# Mutational analysis of a nanobody designed against a virion protein

The target is a virion protein, or possibly one domain of it, with the sequence: MVELGYFSKTWVVDVTAASDVFANPGNGQTFMLRADRKIHIARSVDNNAEATTGDCLLLADEPASFAMEVGGSIAFILADGETDGKIFITQVN

The starting nanobody, numbered sequentially rather than by an antibody scheme, is: QVQLVESGGGLVQAGGSLRLSCVVSGSTIDNYNIGWYRQAPGKQRELVAAIYVDGAIYYVDSVKGRFTISKDNAKKTVYLQMNSLKPEDTADYFCNLAPVIGRRINVWGQGTQVTVSS

In silico complex, binder last:
Amino acid sequence: MVELGYFSKTWVVDVTAASDVFANPGNGQTFMLRADRKIHIARSVDNNAEATTGDCLLLADEPASFAMEVGGSIAFILADGETDGKIFITQVN
Amino acid sequence: QVQLVESGGGLVQAGGSLRLSCVVSGSTIDNYNIGWYRQAPGKQRELVAAIYVDGAIYYVDSVKGRFTISKDNAKKTVYLQMNSLKPEDTADYFCNLAPVIGRRINVWGQGTQVTVSS
Repeated sequence: MVELGYFSKTWVVDVTAASDVFANPGNGQTFMLRADRKIHIARSVDNNAEATTGDCLLLADEPASFAMEVGGSIAFILADGETDGKIFITQVN
Repeated sequence: QVQLVESGGGLVQAGGSLRLSCVVSGSTIDNYNIGWYRQAPGKQRELVAAIYVDGAIYYVDSVKGRFTISKDNAKKTVYLQMNSLKPEDTADYFCNLAPVIGRRINVWGQGTQVTVSS
């Protein structure tokens, strides 16, 4: 059984054809991500993740949960054929 | 333009103490993940201690209980208090500011050398 914690803070971030990053704002936290476009994501153990169109694909409006390493990050980039959009990253406590 | 100036390094006997400072200009430090990194010759840079935006604090296992990271937002200064120093702590020490969103600001000064003699 997977339990969601409290939904405490959401970052709203632009997603474009250039890879960009969300760095862990804390220590060992769980996050929920949703995008309004198809995107690719990649995680890294450091604060400088890079995403390419060869990385994990997330469909528009399908939430995904993930944890980040201490000092880690997640990167994101638009899937081919998408226009610029938004990513919503929510801290789950 | 954001700039970071590390100071406080030097030569110290094993068991001794040093206090490193990192003065930040060109930005506040309130909303950044803040870290101290070290790099010994021939090794990759490693994160030693960090203060995260949410207030959480991290230390690498080898320094827990000996090092203390702190900051003064008004002075835009980050500190690393290093106690009970060991020869394996010998390295160049660098501070770093990274935003939560967007590419990490890779601002490196010259660093400050810490040498721990036995």

All structures, and all gains, losses or ties in binding, are computed rather than measured.

## N33->V

The mutation N33->V replaces a polar amide in CDR1 with a branched hydrophobic side chain. The starting design cannot be placed reliably on the target, so N33 has no assignable contacts. According to the prediction, N33->V probably impairs binding. The variant's placement is also uncertain, leaving the loss unexplained, and the starting sequence remains the working design.

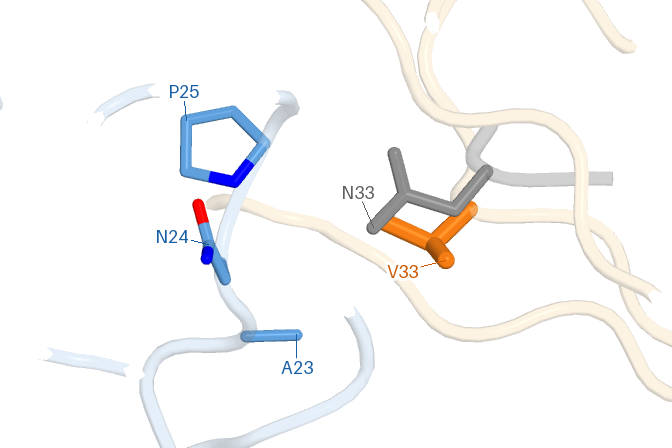
N33->V with target A23, N24 and P25; in the close-ups, the old side chain is gray, the new one orange and the target residues blue. Throughout, dashed lines are the polar contacts of just the one model drawn; the description keeps to bonds found in a majority of the models.

## V100->F

In CDR3, V100->F puts an aromatic ring in place of a small aliphatic residue whose partners are undefined. For this mutation, predicted binding to the target is lower. No dependable model of the complex emerges, so crowding by the ring is only a conjecture. Valine is retained.

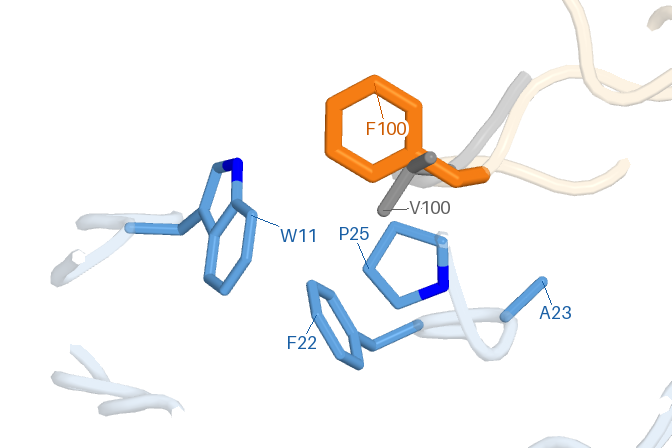
V100->F with target W11, F22, A23 and P25.

## I101->L

I101->L shifts the branch point of a CDR3 side chain while preserving its size and hydrophobicity. The isoleucine has no established contacts. In the computed comparison, the change seems to hurt binding. Leucine cannot be located on the target either, although a loss between isomers suggests that shape matters here. The mutation is discarded.

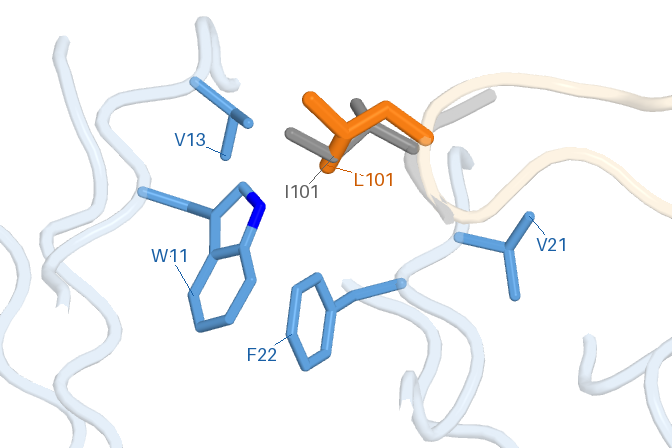
I101->L with target W11, V13, V21 and F22.

## R103->T

R103->T exchanges a long, positively charged CDR3 residue, again without defined partners, for a short neutral one. Of the working design and this variant, the better predicted binder is the working design. Charge or reach may be responsible, but the variant offers no reliable interface from which to judge. Arginine stays.

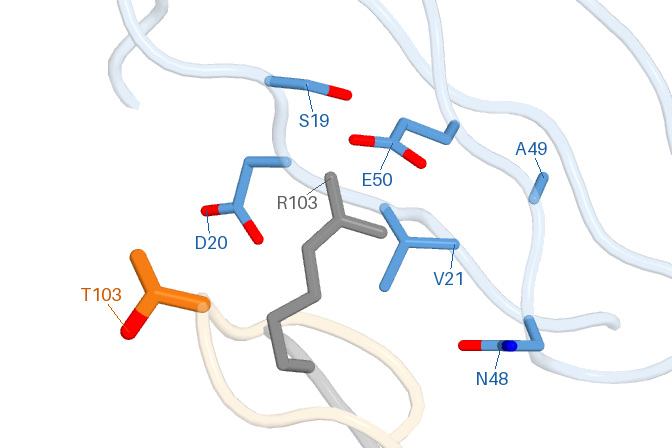
R103->T with target S19, D20, V21, N48, A49 and E50.

## N33->I

N33->I places a larger hydrophobic residue at the CDR1 asparagine, whose contacts are still unresolved. Predicted affinity decreases relative to the working design, which is kept. The variant has no trustworthy orientation on the target. Since valine and isoleucine both lose to asparagine, the position may need polarity or disfavor branching near the backbone.

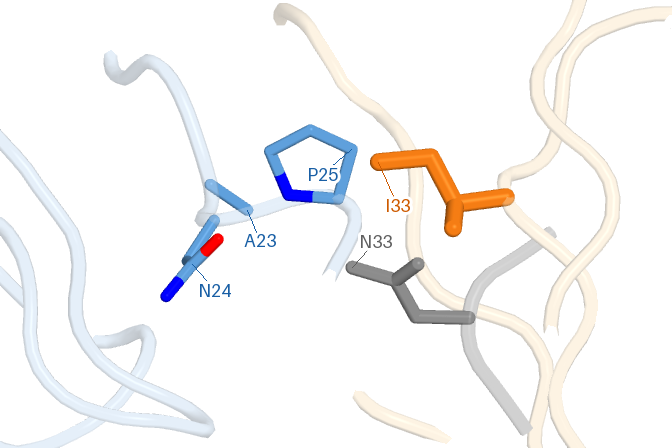
N33->I with target A23, N24 and P25.

## Y52->F

Y52->F removes the hydroxyl from a CDR2 tyrosine for which no contacts can be assigned. The calculation indicates that this probably improves binding, and by a large margin. The binder now adopts a well-defined position, with F52 lying against target loop residues P25, G26, V70 and G71. Proline, valine and glycine offer a largely nonpolar surface, which plausibly suits a ring with no polar group to bury. The variant becomes the working design.

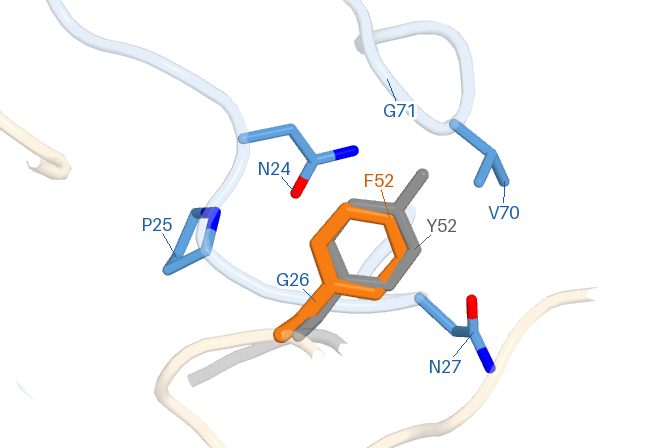
Y52->F with target N24, P25, G26, N27, V70 and G71.

## V100->Y

V100->Y enlarges a CDR3 residue that, in the new working design, rests against target F22 and P25 and shares a backbone hydrogen bond with target A23. For V100->Y, predicted binding is much lower.

Tyrosine keeps the backbone bond, contacts target W11, A23 and P25, and hydrogen-bonds to W11, but it gives up target F22. Together with the phenylalanine result, this suggests that a compact side chain fits better than an aromatic one, even when the ring finds new partners. Valine remains.

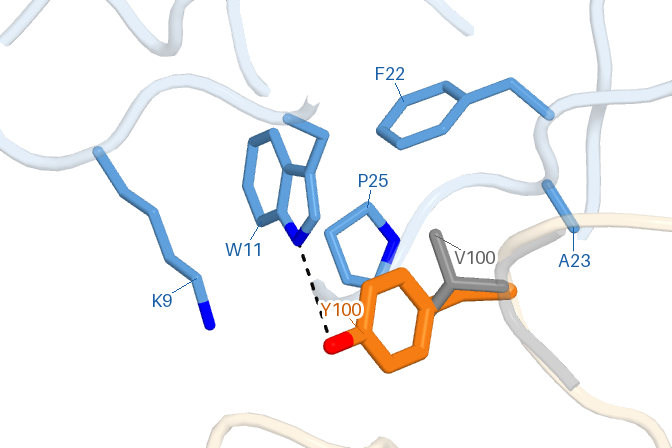
V100->Y with target K9, W11, F22, A23 and P25.

## D54->L

D54->L replaces a CDR2 carboxylate with a hydrocarbon of similar shape. The aspartate touches target P25 and forms a backbone hydrogen bond with it. In the model, the mutation seems to help binding.

Leucine preserves both interactions and extends its packing to target G26 and Q29, while binder A56 loses contact with target N27. The likely benefit is that leucine covers more of this loop without the cost of stripping water from a charge. L54 joins F52 in the working design.

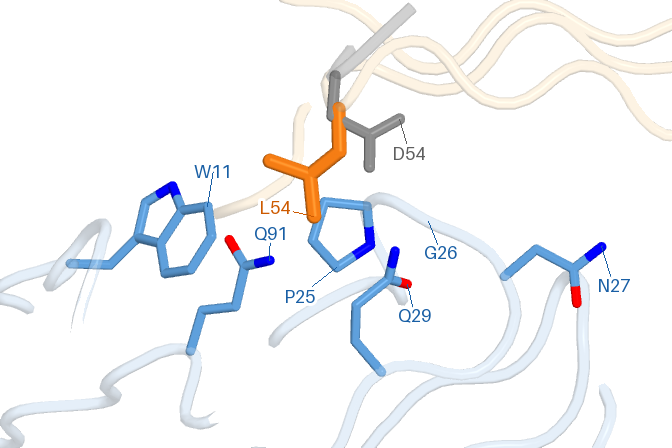
D54->L with target W11, P25, G26, N27, Q29 and Q91.

## Y58->N

Y58->N substitutes a small amide for the CDR2 ring that leans on target V70. Between the working design and this variant, the prediction strongly favors the working design.

Asparagine only grazes target V70, so lost hydrophobic cover is the simplest explanation. The interface also changes elsewhere: binder V53 gains packing against target P25, while binder N96 and N106 lose their hydrogen bonds to target N47. Tyrosine is kept.

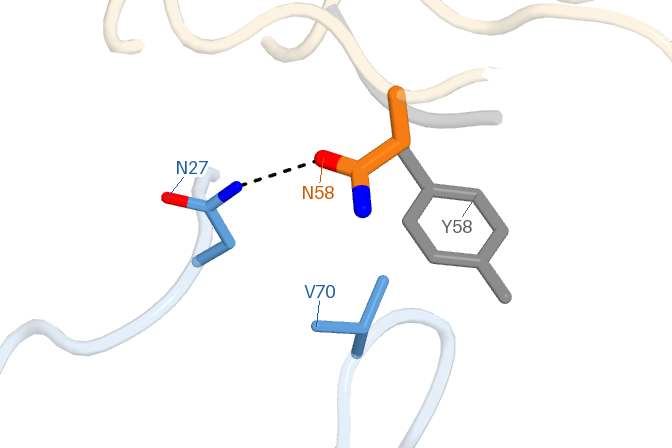
Y58->N with target N27 and V70.

## P99->V

P99->V removes the ring constraint of a CDR3 proline that makes only glancing contact with target A23. Computed affinity increases relative to the working design.

Valine's contact with target A23 is just as marginal and does not explain the gain. Elsewhere, binder framework residue L47 now meets target V70 and binder R103 meets target V21. Binder V100 loses a contact with target W11, and R103 loses a backbone hydrogen bond to target D20. Releasing the proline may let the loop settle differently. V99 is carried forward with F52 and L54.

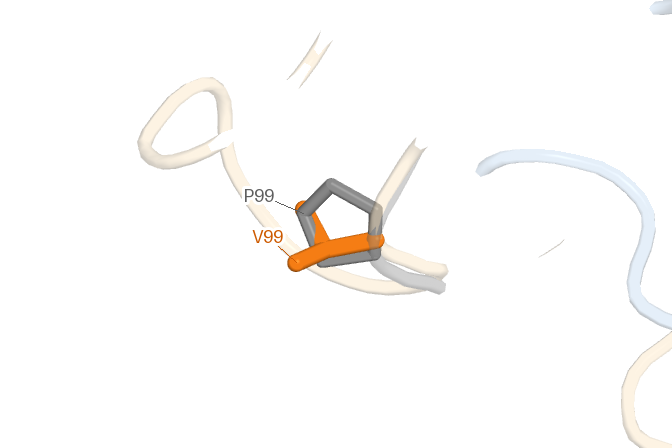
P99->V, with no target residue near enough to be drawn.

## R103->H

R103->H shortens a residue with an extensive polar network. The arginine hydrogen-bonds to the backbone of target S19 and A49 and to the side chains of target S19 and N48. It also lies along target D20 and V21 and forms a salt bridge with target E50. As modelled, R103->H probably impairs binding severely.

Histidine still reaches target V21, N48 and the S19 backbone, but the other interactions disappear, and binder L54 leaves target G26 and Q29. A shorter, mostly neutral side chain apparently cannot span the site or complement its negative charge. The working design is unchanged.

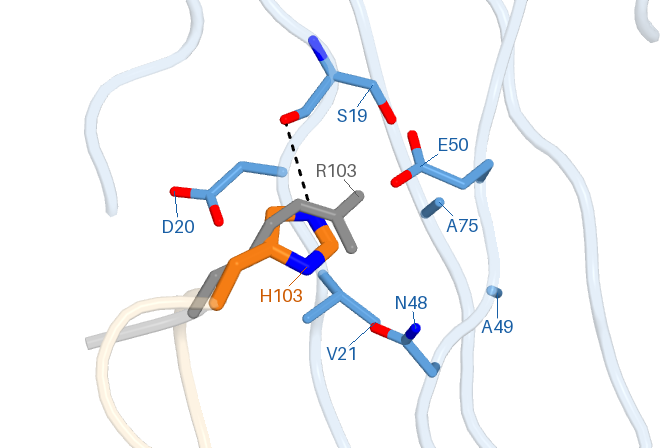
R103->H with target S19, D20, V21, N48, A49 and E50.

## N96->S

N96->S trims the CDR3 asparagine that hydrogen-bonds to target N47 down to a smaller polar residue. For this variant, expected binding is far lower. The complex can no longer be modelled with confidence, so the serine's contacts are unknown. It may be too short to maintain a bond that helps orient the binder. Asparagine is retained.

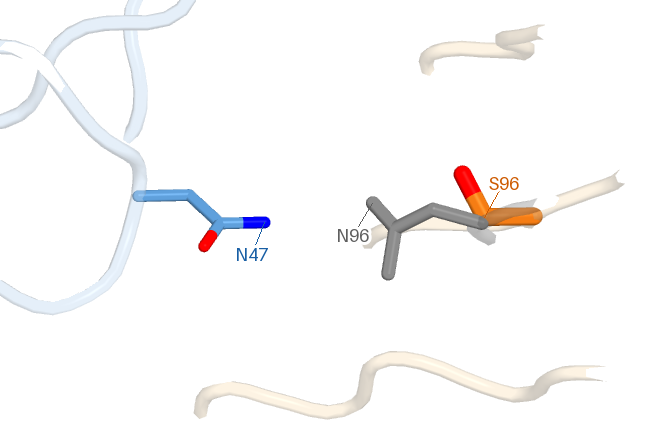
N96->S with target N47.

## A98->R

A98->R introduces a long cationic side chain where a CDR3 alanine just brushes target N47. The mutation seems neutral for predicted binding.

Arginine lies against target A23 and N47 and hydrogen-bonds to target N48 and the N47 backbone, while binder F52 loses contact with target G71. The new interactions may merely repay the cost of immobilizing and desolvating a flexible, charged residue. The working design keeps alanine.

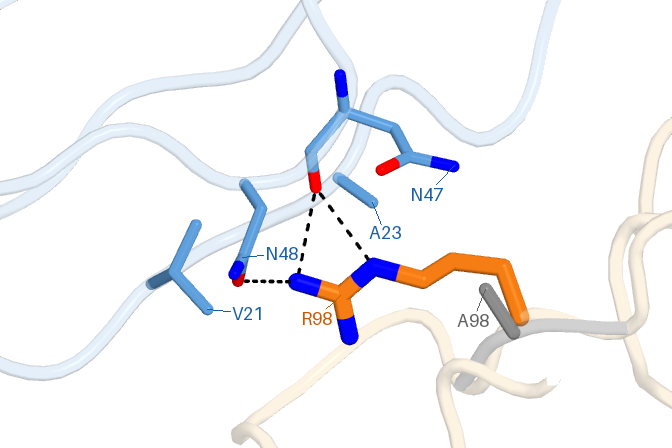
A98->R with target V21, A23, N47 and N48.

## Y58->W

Y58->W enlarges the aromatic residue that covers target V70. Of the working design and the variant, neither is clearly the better predicted binder.

Tryptophan maintains the contact with target V70, although binder L54 slips away from target G26 and Q29. Set beside the asparagine variant, this suggests that the position needs a broad nonpolar face, which either aromatic residue can supply. Tyrosine stays in place.

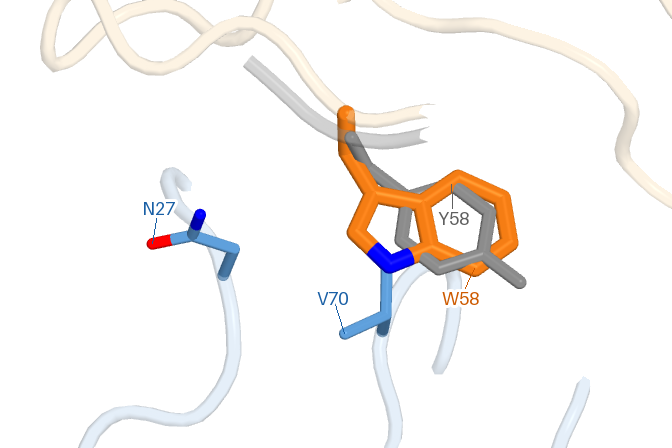
Y58->W with target N27 and V70.

## N96->H

N96->H puts an imidazole ring in place of the amide that bonds to target N47. Modelled affinity falls relative to the working design.

Histidine touches target N47 without hydrogen-bonding to it. Binder F52 also loses target G71, and binder L54 loses target Q29. With both a smaller and a larger polar residue disfavored, the site appears to depend on asparagine's particular length and bonding geometry. The mutation is not adopted.

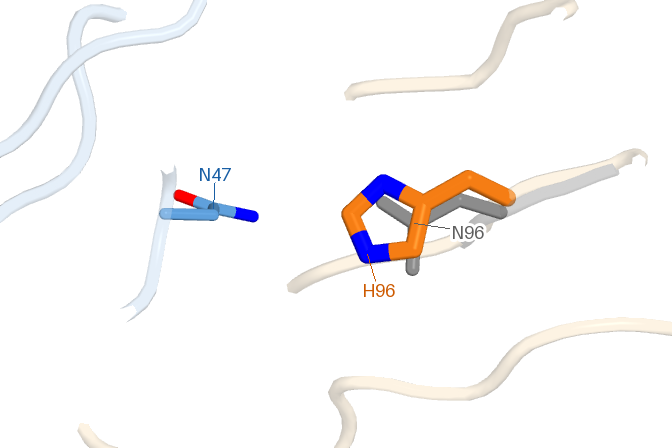
N96->H with target N47.

## V53->I

V53->I adds a carbon to a CDR2 residue whose backbone hydrogen-bonds to that of target P25. By the computed comparison, this probably weakens binding. Isoleucine presses against target P25, but the backbone bond is absent. The extra bulk may hold the chains slightly apart, exchanging a well-aligned bond for less useful packing. Valine is kept.

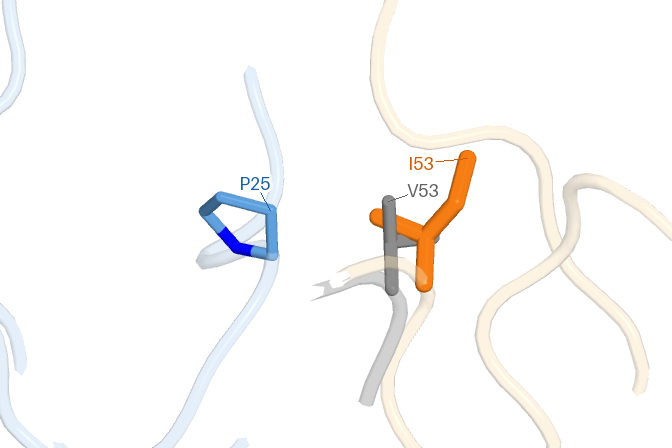
V53->I with target P25.

## F52->Y

F52->Y restores the original hydroxyl to the ring that sits against target P25, G26, V70 and G71. For this reversion, predicted binding is much lower.

Tyrosine keeps those neighbors and adds a hydrogen bond to the backbone of target G71, but binder L47 parts from target V70 and binder L54 from target Q29. The bond presumably fails to compensate for burying the hydroxyl and disturbing nearby packing. Phenylalanine, now preferred in two sequence backgrounds, remains.

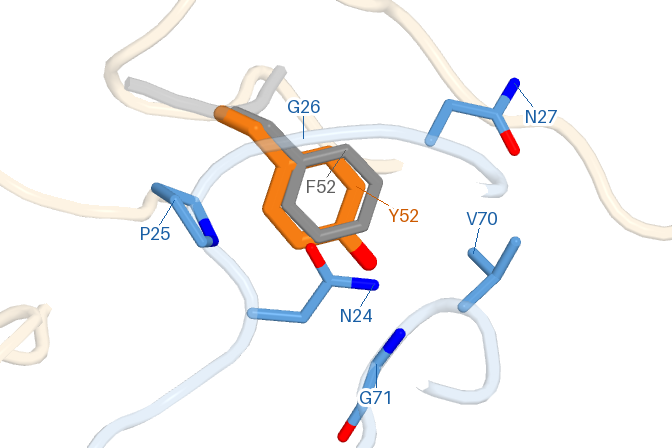
F52->Y with target N24, P25, G26, N27, V70 and G71.

## L54->G

L54->G removes a side chain that, in the current working design, contacts target W11, P25, G26 and Q29, at a residue whose backbone also bonds to P25. The change seems to hurt computed binding.

Glycine makes no persistent contact with the target. Binder V53 loses its backbone bond to target P25 and binder F52 loses target G71, although binder I57 gains a backbone hydrogen bond to target N27. Lost packing and greater flexibility probably loosen CDR2, and leucine is retained.

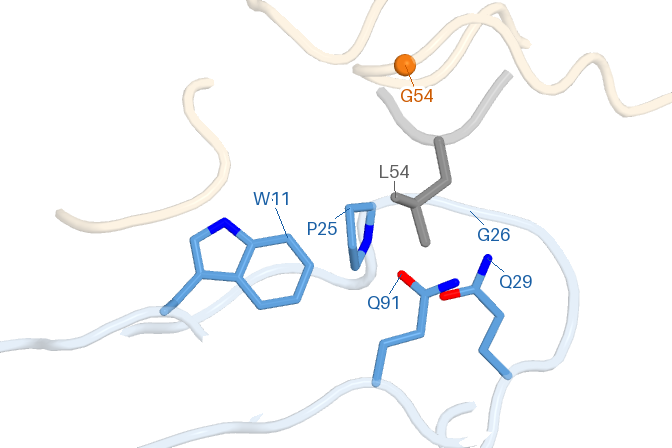
L54->G with target W11, P25, G26, Q29 and Q91.

## R103->L

R103->L substitutes a nonpolar residue for the arginine that links target S19, D20 and V21 with target N48, A49 and E50. Of the two designs, the working design is by far the better predicted binder.

Leucine scarcely reaches target D20, and the hydrogen bonds and salt bridge are gone. Binder L47 also loses target V70, and binder L54 loses target G26 and Q29. The threonine, histidine and leucine variants together suggest that this site needs length, positive charge and hydrogen-bond donors in one residue. Arginine stays.

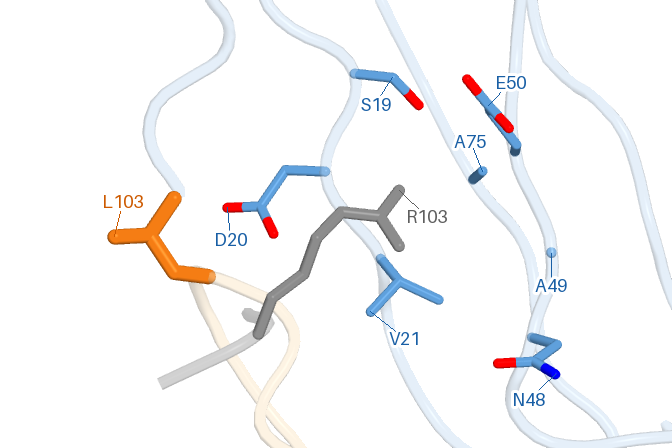
R103->L with target S19, D20, V21, N48, A49 and E50.

## Y52->F, D54->L and P99->V combined

The best design overall carries Y52->F, D54->L and P99->V. It has a confidently modelled interface and is predicted to bind far better than the starting nanobody.

Its sequence is: QVQLVESGGGLVQAGGSLRLSCVVSGSTIDNYNIGWYRQAPGKQRELVAAIFVLGAIYYVDSVKGRFTISKDNAKKTVYLQMNSLKPEDTADYFCNLAVVIGRRINVWGQGTQVTVSS

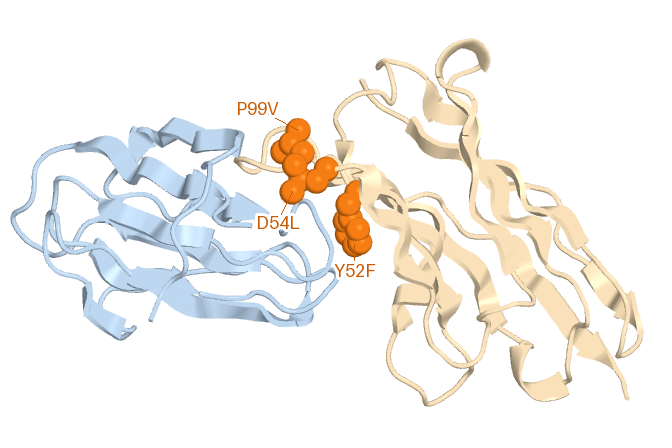
The whole final complex, with the target pale blue, the binder pale orange and the side chains that differ from the start as orange spheres.

The predictions favor a nonpolar CDR2 surface over the target loops around P25 and V70. On the binder, this means phenylalanine at 52, leucine at 54 and tyrosine or tryptophan at 58, with framework L47 alongside. Binder V53 and L54 bond to the backbone of target P25, and N33 in CDR1 bonds to that of target N24.

In CDR3, they favor β-branched aliphatic residues against the target's strands: binder V100 on target F22 and nearby P25, and binder I101 on target W11, V13 and F22. The backbones of binder V100 and G102 pair with target A23 and V21, respectively. The polar part of the site is best served by binder R103, which reaches target E50, and binder N96, which joins binder N106 in bonding to target N47. Valine is preferred to proline at binder position 99, while 98 accepts alanine or arginine.

The changes to avoid in the binder, on these predictions, are a ring hydroxyl at 52, aromatic bulk at 100, β-branched hydrophobic residues at 33, aspartate or glycine at 54, a small amide at 58, and the tested replacements of N96 and R103. Even V53->I and I101->L are disfavored. An added hydrogen bond brings no predicted gain at 52, 98 or 100, so the target appears to reward close nonpolar fit and preservation of the existing polar bonds more than additional ones.